Designing a minibinder against a GPW/gp25 family protein

A surface that mixes greasy side chains with charged ones poses a double problem: a binder has to cover the nonpolar part without stranding the charges around it. The site on this GPW/gp25 family protein from Paracoccaceae is such a surface, with valine, phenylalanine and alanine among acidic residues on the helices, and an arginine-rich strand alongside. All structures and binding effects here come from computation and would need testing in the lab.

The target sequence: MTGLSRLTARAIDPDRHLAQSIVDILTTPRGSRVMRRDYGSDLPELIDAPLNGETVVDVFAATAEALDAWEPRLRLRRVEIGAAAAGTMSLVLTGEVGGHPGSFEVSL

The starting 90-residue binder: HSYKKTYVITVNLTDIVKRADPGESPDDVAWRGQGELIRELKKAIKEQLNKDPEFQKQLPLALELFNEVLSENTAELTNTLTIRVLEPEQ

Structure prediction before any mutation:
Amino acid sequence: MTGLSRLTARAIDPDRHLAQSIVDILTTPRGSRVMRRDYGSDLPELIDAPLNGETVVDVFAATAEALDAWEPRLRLRRVEIGAAAAGTMSLVLTGEVGGHPGSFEVSL
Amino acid sequence: HSYKKTYVITVNLTDIVKRADPGESPDDVAWRGQGELIRELKKAIKEQLNKDPEFQKQLPLALELFNEVLSENTAELTNTLTIRVLEPEQ
Repeated sequence: MTGLSRLTARAIDPDRHLAQSIVDILTTPRGSRVMRRDYGSDLPELIDAPLNGETVVDVFAATAEALDAWEPRLRLRRVEIGAAAAGTMSLVLTGEVGGHPGSFEVSL
Repeated sequence: HSYKKTYVITVNLTDIVKRADPGESPDDVAWRGQGELIRELKKAIKEQLNKDPEFQKQLPLALELFNEVLSENTAELTNTLTIRVLEPEQ
């Protein structure tokens, strides 16, 4: 077993563990963790604002920067905005995990 | 005749361009600089949006440039990235 979500509930496969890490990084506001003040991303703050040209650029950059900083197992190669409205957003992330293609959809 | 509209997005690479360390592959060099390149590209795109609000119509192409940066390094980096828009002939 390469990862556990709960000791008594079930084993979690490596892709599910990675997906949980990606979601955690992107949904954790920077500055919200006591021991890791820079952990997380600016995405929670950005998705509450009106989505426009500048905001979309900020979303792409914040996603790429956060995963580059905190999830070294993923070499992020592509970010796509799937659905977006005020207060909601989905992202499709494509990249490489251990040299193999991977794709993750994240709902924020 | 066809109408071409070219947007030139200039990325400042002065602090990004690096020599390879001994034993470092080209891919490793590119990956090492990717974070700084993304930040400079974001800045350049936002500056272009401020200079010409019509550039917002080309945002899908600009986001593809972001994805191109993510997809691979530009180990042969340039100071200038170009987005070209071809209009249909009338």

The binder meets the site mainly through its second and fourth helices. Its I45, L59, L63 and F66 cover the target's V56, V57 and F60, while its N67, L70 and S71 lie along the target strand. Salt bridges join binder K46 to target D58, binder E64 to target R78, and binder D27 and D28 to target R75. Each variant is compared with the parent, the best design so far, and every replacement is in the binder.

The first variant combines K46E, L59T, N67E and L70I, and is disfavored by the calculation. The binder shifts, and position 46, now acidic, loses its salt bridge to target D58. The smaller T59 only grazes target G53 and V56, E67 gives up the hydrogen bond to the backbone of target V79, and I70 loses hold of the strand. A new hydrogen bond from binder Y3 to target R78 apparently cannot compensate.

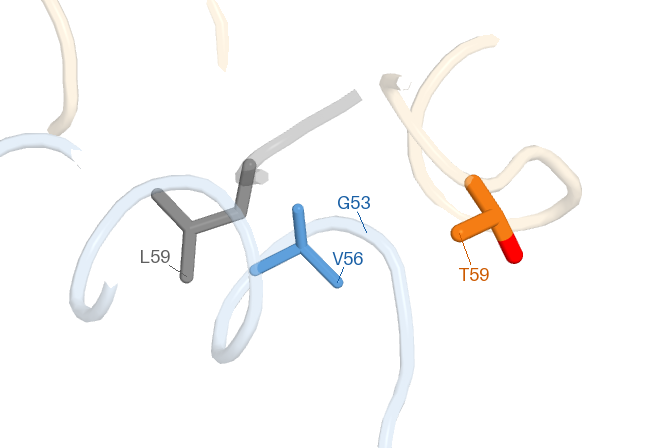
L59T near target G53 and V56, with the old binder laid onto the new pose, the old side chain gray, the new one orange and target residues blue. In every panel, a dashed line is a polar contact in that particular model; the text counts only contacts that most of the models share.

K46N with E64D is strongly disfavored, and no reliable binding pose emerges. Both positions form salt bridges in the parent. Asparagine has no charge to offer target D58, and aspartate has less reach toward target R78, though either change could be responsible.

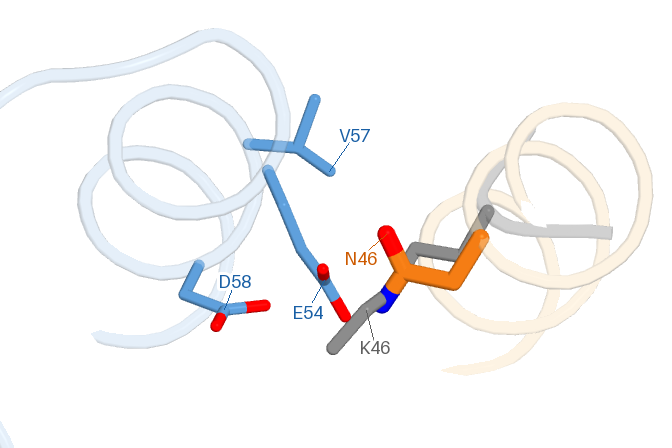
K46N beside target E54, V57 and D58.

The calculation also comes down heavily against L49K with L63Q, leaving the binder's placement uncertain. In the parent, L49 rests against target E54, and L63 against target V56 and F60. Lysine might seem a good partner for glutamate, but both replacements put polar ends where leucine supplied nonpolar contact.

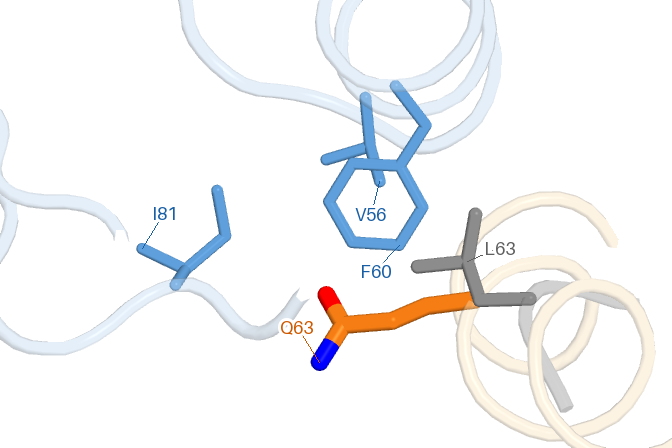
L63Q with target V56, F60 and I81.

Pairing K46G with L63F is strongly disfavored. There is no trustworthy complex to inspect, but glycine removes the side chain that reaches target D58 and tends to weaken a helix. Phenylalanine keeps position 63 nonpolar, yet may be too bulky beside target F60.

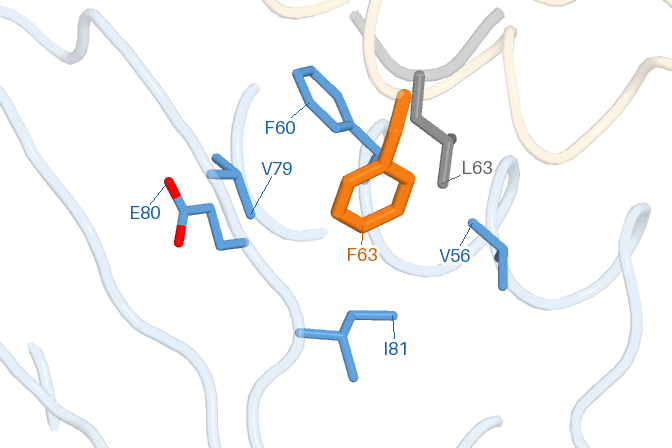
L63F among target V56, F60, V79, E80 and I81.

W31F with E72G is favored by the calculation and becomes the parent. Phenylalanine lies against target R75 as tryptophan did, a flat ring being a suitable partner for arginine. The loop residue E72 had no lasting contact, whereas G72 brushes target R77, and binder L63 now reaches target V57 too. These small changes do not show which replacement matters.

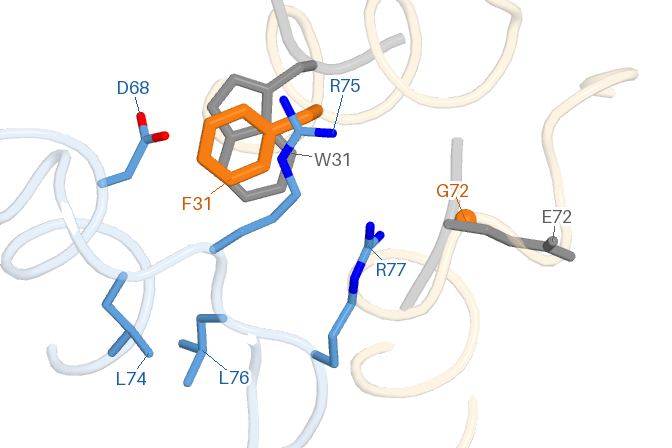
W31F and E72G near target D68 and L74 through R77.

L49D with E64Y is disfavored by a wide margin and yields no dependable pose. Aspartate puts a negative charge where leucine touched target E54, which could be repulsive. Tyrosine also gives up the salt bridge to target R78, so the two effects cannot be separated here.

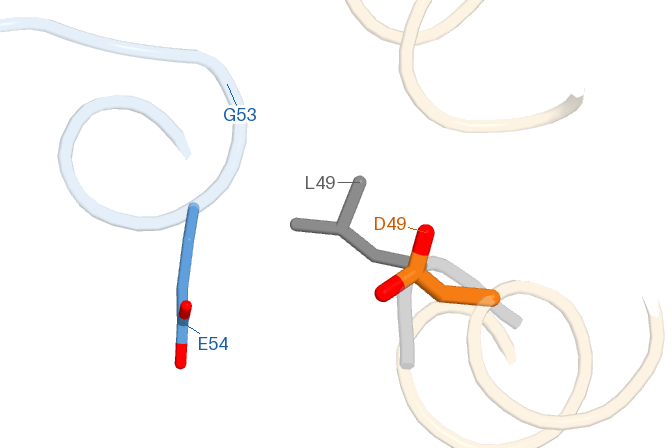
L49D next to target G53 and E54.

The calculation strongly disfavors K46E with F66Y, and cannot place the binder with confidence. Glutamate would face target D58 with a like charge. Tyrosine adds a hydroxyl to a ring that sat against target V57 and F60, where a polar group may find no partner.

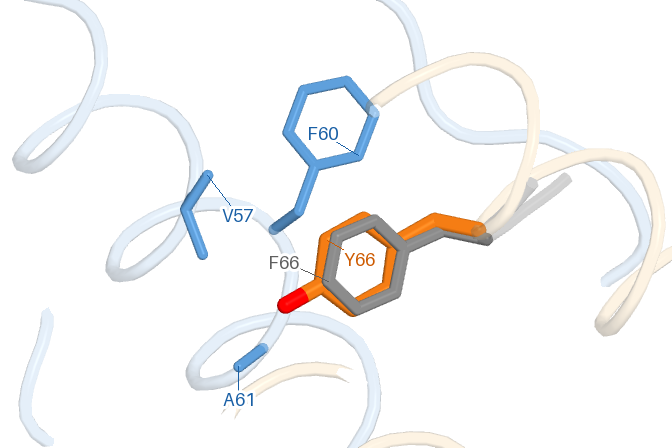
F66Y with target V57, F60 and A61.

A variant carrying L49N, N50K, E64M and L70P is heavily disfavored, again without a credible pose. It alters both L49 and N50 near target E54 and removes the charge facing target R78. In the parent, L70 touches target F60 and the strand, and its backbone hydrogen-bonds to target R77. Proline could distort that stretch of helix.

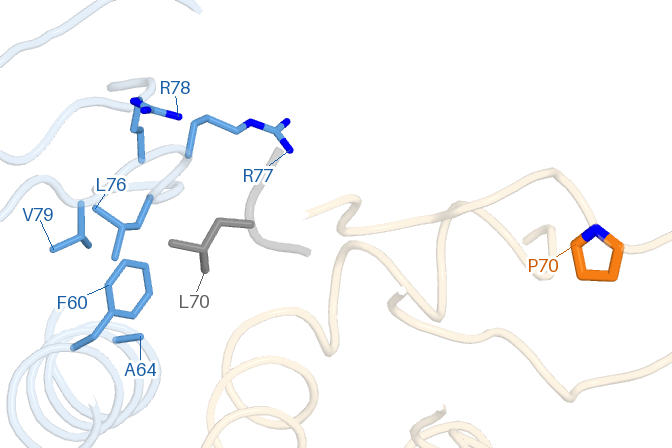
L70P near target F60, A64 and L76 through V79, with the variant laid onto the earlier design's pose.

For N67Y with S71G, the result is strongly disfavored and the pose unresolved. The compact amide of N67 hydrogen-bonds to the backbone of target V79, a geometry that tyrosine is unlikely to reproduce. S71 bonds to target R77 through its backbone, which glycine might make too flexible.

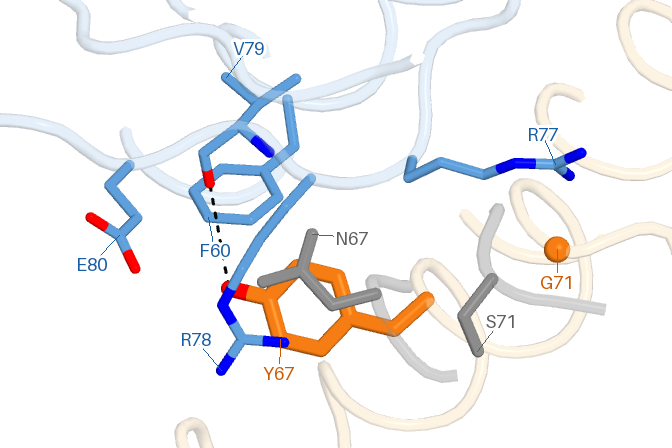
N67Y and S71G along target R77 through E80, near F60.

N67D with L70D is disfavored by the calculation. Acids might look attractive beside an arginine-rich strand, yet neither aspartate keeps a stable contact. The binder moves, gaining a salt bridge from its K42 to target D58 but losing the bond to target V79 and the leucine's packing. Opposite charge alone seems a poor substitute for fit.

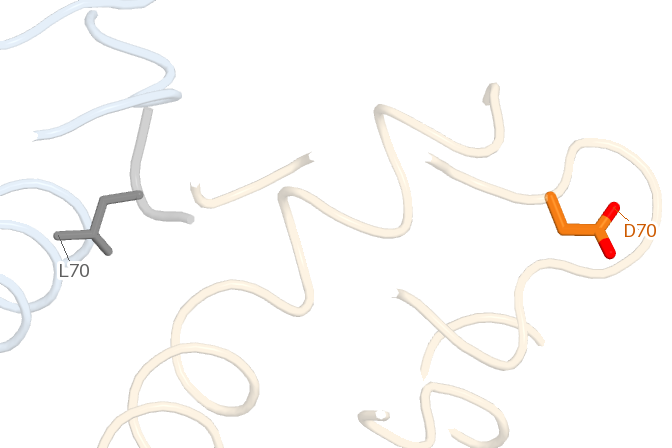
L70D, with the old binder laid onto the new pose and no target residue close enough to draw.

I45F with L70V is strongly disfavored, although both positions stay nonpolar. No convincing pose remains to explain it. Phenylalanine may crowd target V57, which I45 touches, while valine is shorter than leucine and less comfortable in a helix.

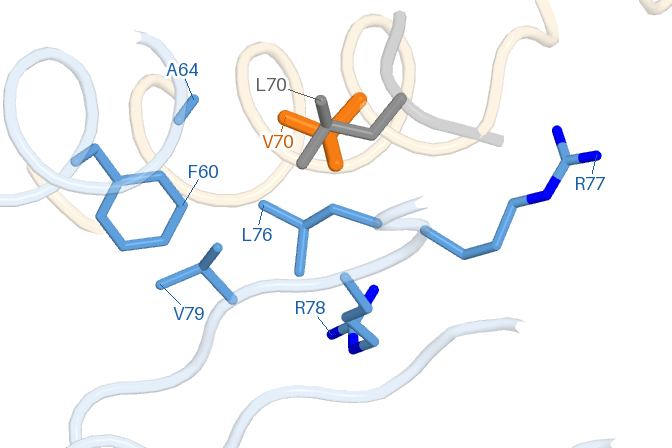
L70V beside target F60, A64 and L76 through V79.

The calculation favors L63A with T74I, and both are carried forward. Despite its size, alanine still touches target V56, V57 and F60, while loop position 74 has no regular contact before or after. Binder I38 gains contact with target E65, and binder L59 with target E54 and V57, as binder N67 and L70 lose touch with target F60. The smaller side chain may let the helices settle differently, but its effect is not isolated.

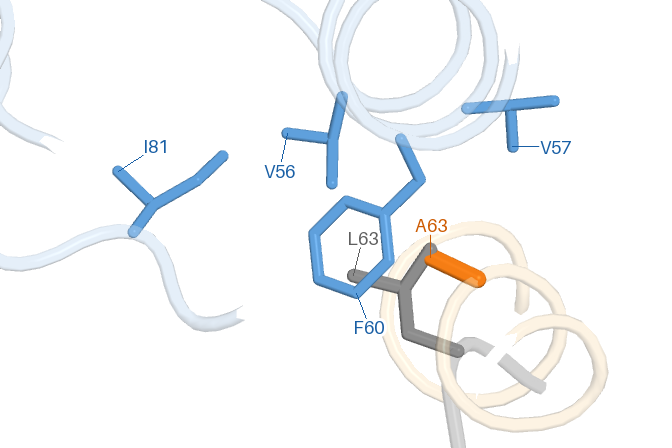
L63A facing target V56, V57, F60 and I81.

G33F, P60D, A62I and L86K together are favored, giving a new parent. Only position 62 gains direct contact: isoleucine reaches target G53, V56 and V57, which alanine did not. Covering that nonpolar patch is a plausible benefit, though replacing glycine and proline in helices might also help the fold. Binder K42 and K46 now touch target V57, and binder D27 gains a backbone hydrogen bond with target R75 as binder D28 loses its salt bridge there.

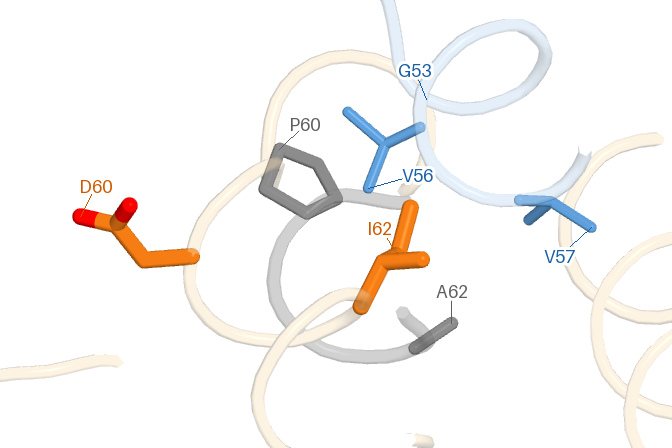
A62I and P60D near target G53, V56 and V57.

I62S with N67H is strongly disfavored by the calculation. Serine trades the isoleucine's nonpolar contacts for a hydrogen bond to the backbone of target G53. Histidine keeps the asparagine's contacts with target R78 and V79, but binder S71 loses its backbone bonding to target R77, and binder K46 leaves target V57. Lost packing and a loosened hold on the strand could both contribute.

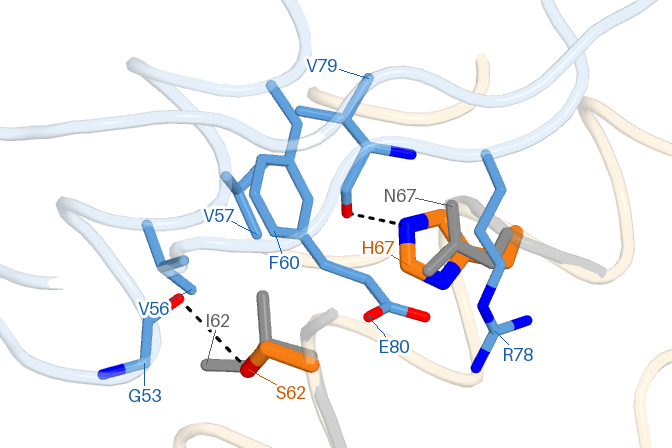
N67H and I62S with target G53, V56, V57, F60 and R78 through E80.

A63Y with L70Y is also disfavored by a large margin. Y63 keeps the alanine's contact with target F60, reaches target E80 and hydrogen-bonds to the backbone of target I81. Y70 adds target A64 to its neighbors L76 and R77. These added contacts do not explain the result, though the large rings may strain the fit.

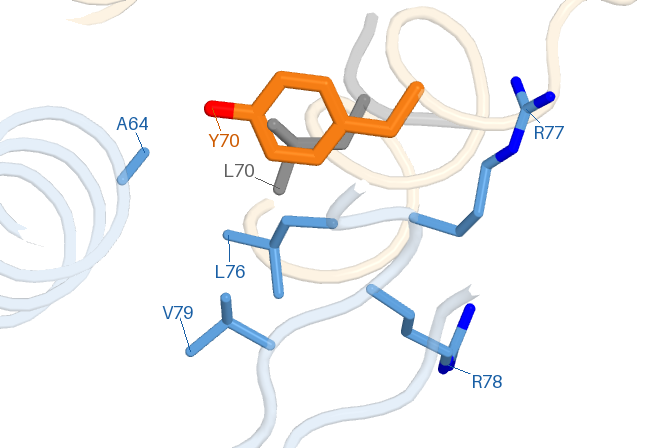
L70Y beside target A64 and L76 through V79.

E64Y with I83L is favored by the calculation and joins the parent. Neither position holds a steady contact before or after, so the interface offers no explanation. E64 has already lost its salt bridge to target R78 in this background, leaving tyrosine none to break. The earlier setback with E64Y may therefore reflect L49D or the different parent.

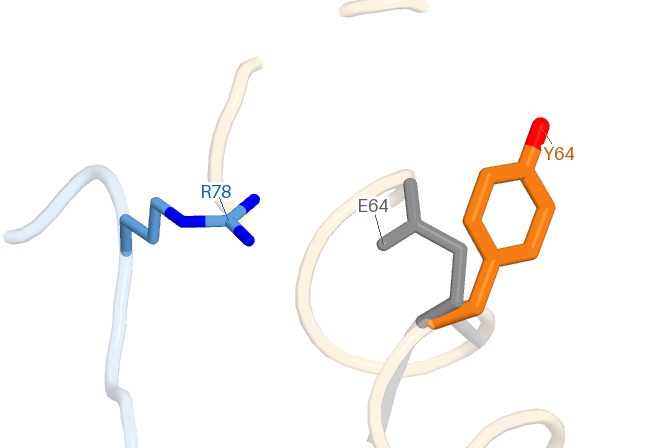
E64Y near target R78.

The calculation disfavors K42N with K46Y. Asparagine still touches target V57 and A61, and tyrosine still lies against target E54 and V57. However, the salt bridges from K46 to target E54 and D58 give way to a neutral hydrogen bond with D58. Removing positive charge beside these acids is a likely cost.

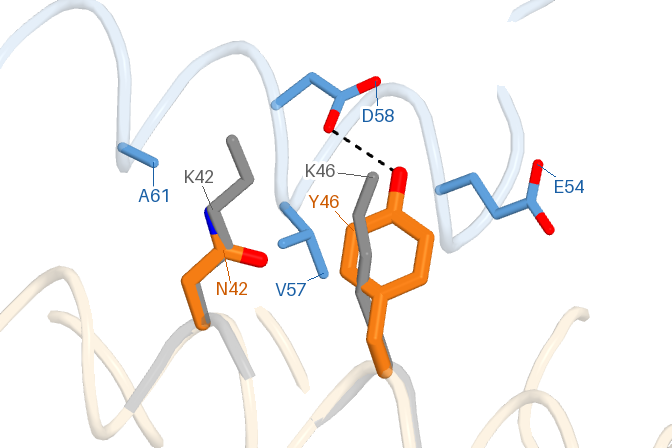
K46Y and K42N facing target E54, V57, D58 and A61.

F31L, L59M, A63P and L70M together are strongly disfavored. The methionines preserve the leucines' contacts, with M70 also reaching target V79, but L31 only skims target R75. P63 touches target V56 as well as F60, yet proline may disturb its helix. Binder D27 loses its backbone bond with target R75, and binder Q56 its hydrogen bonds to target G53.

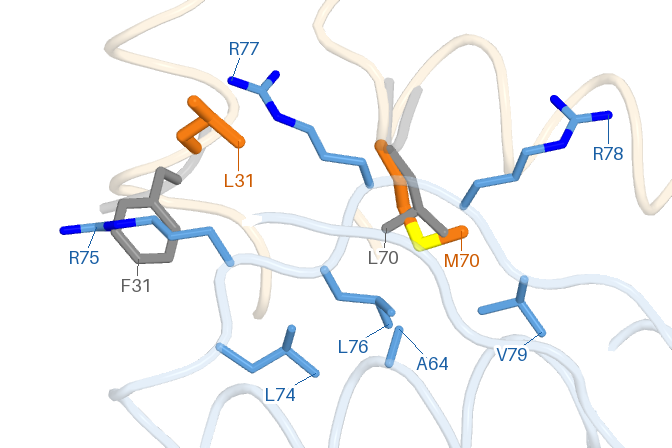
L70M and F31L near target A64 and L74 through V79.

The best design overall is thus the one that adds E64Y and I83L to the earlier W31F, E72G, L63A, T74I, G33F, P60D, A62I and L86K. The calculation strongly favors it over the start and models its interface with confidence.

Its sequence: HSYKKTYVITVNLTDIVKRADPGESPDDVAFRFQGELIRELKKAIKEQLNKDPEFQKQLDLIAYLFNEVLSGNIAELTNTLTLRVKEPEQ

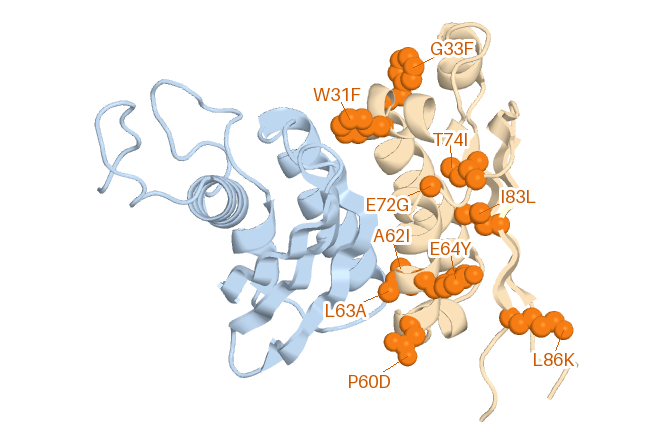
The whole final complex, with the target pale blue, the binder pale orange and side chains that differ from the start as orange spheres.

The predictions favor a binder that covers target V56, V57, F60 and A61 with closely fitted nonpolar side chains: I38, I45, L59, I62 and F66, with a small alanine at 63. At the acidic edge, they favor a long, positive K46 facing target E54 and D58, with L49 alongside and binder Q56 bonding to the target backbone. Along the target strand, they favor binder D27 and an aromatic ring at 31 by R75, leucine at 70 against L76 and R77, and hydrogen bonds from binder S71 and N67 to R77 and V79.

The changes to avoid, on these predictions, are loss of the positive charge at binder position 46, polar residues at 49 or 62, large rings at 63, proline in the contacting helix, and substitutes for N67 or L70. Since replacements always came in groups, these are patterns across variants, and no single residue's contribution is established.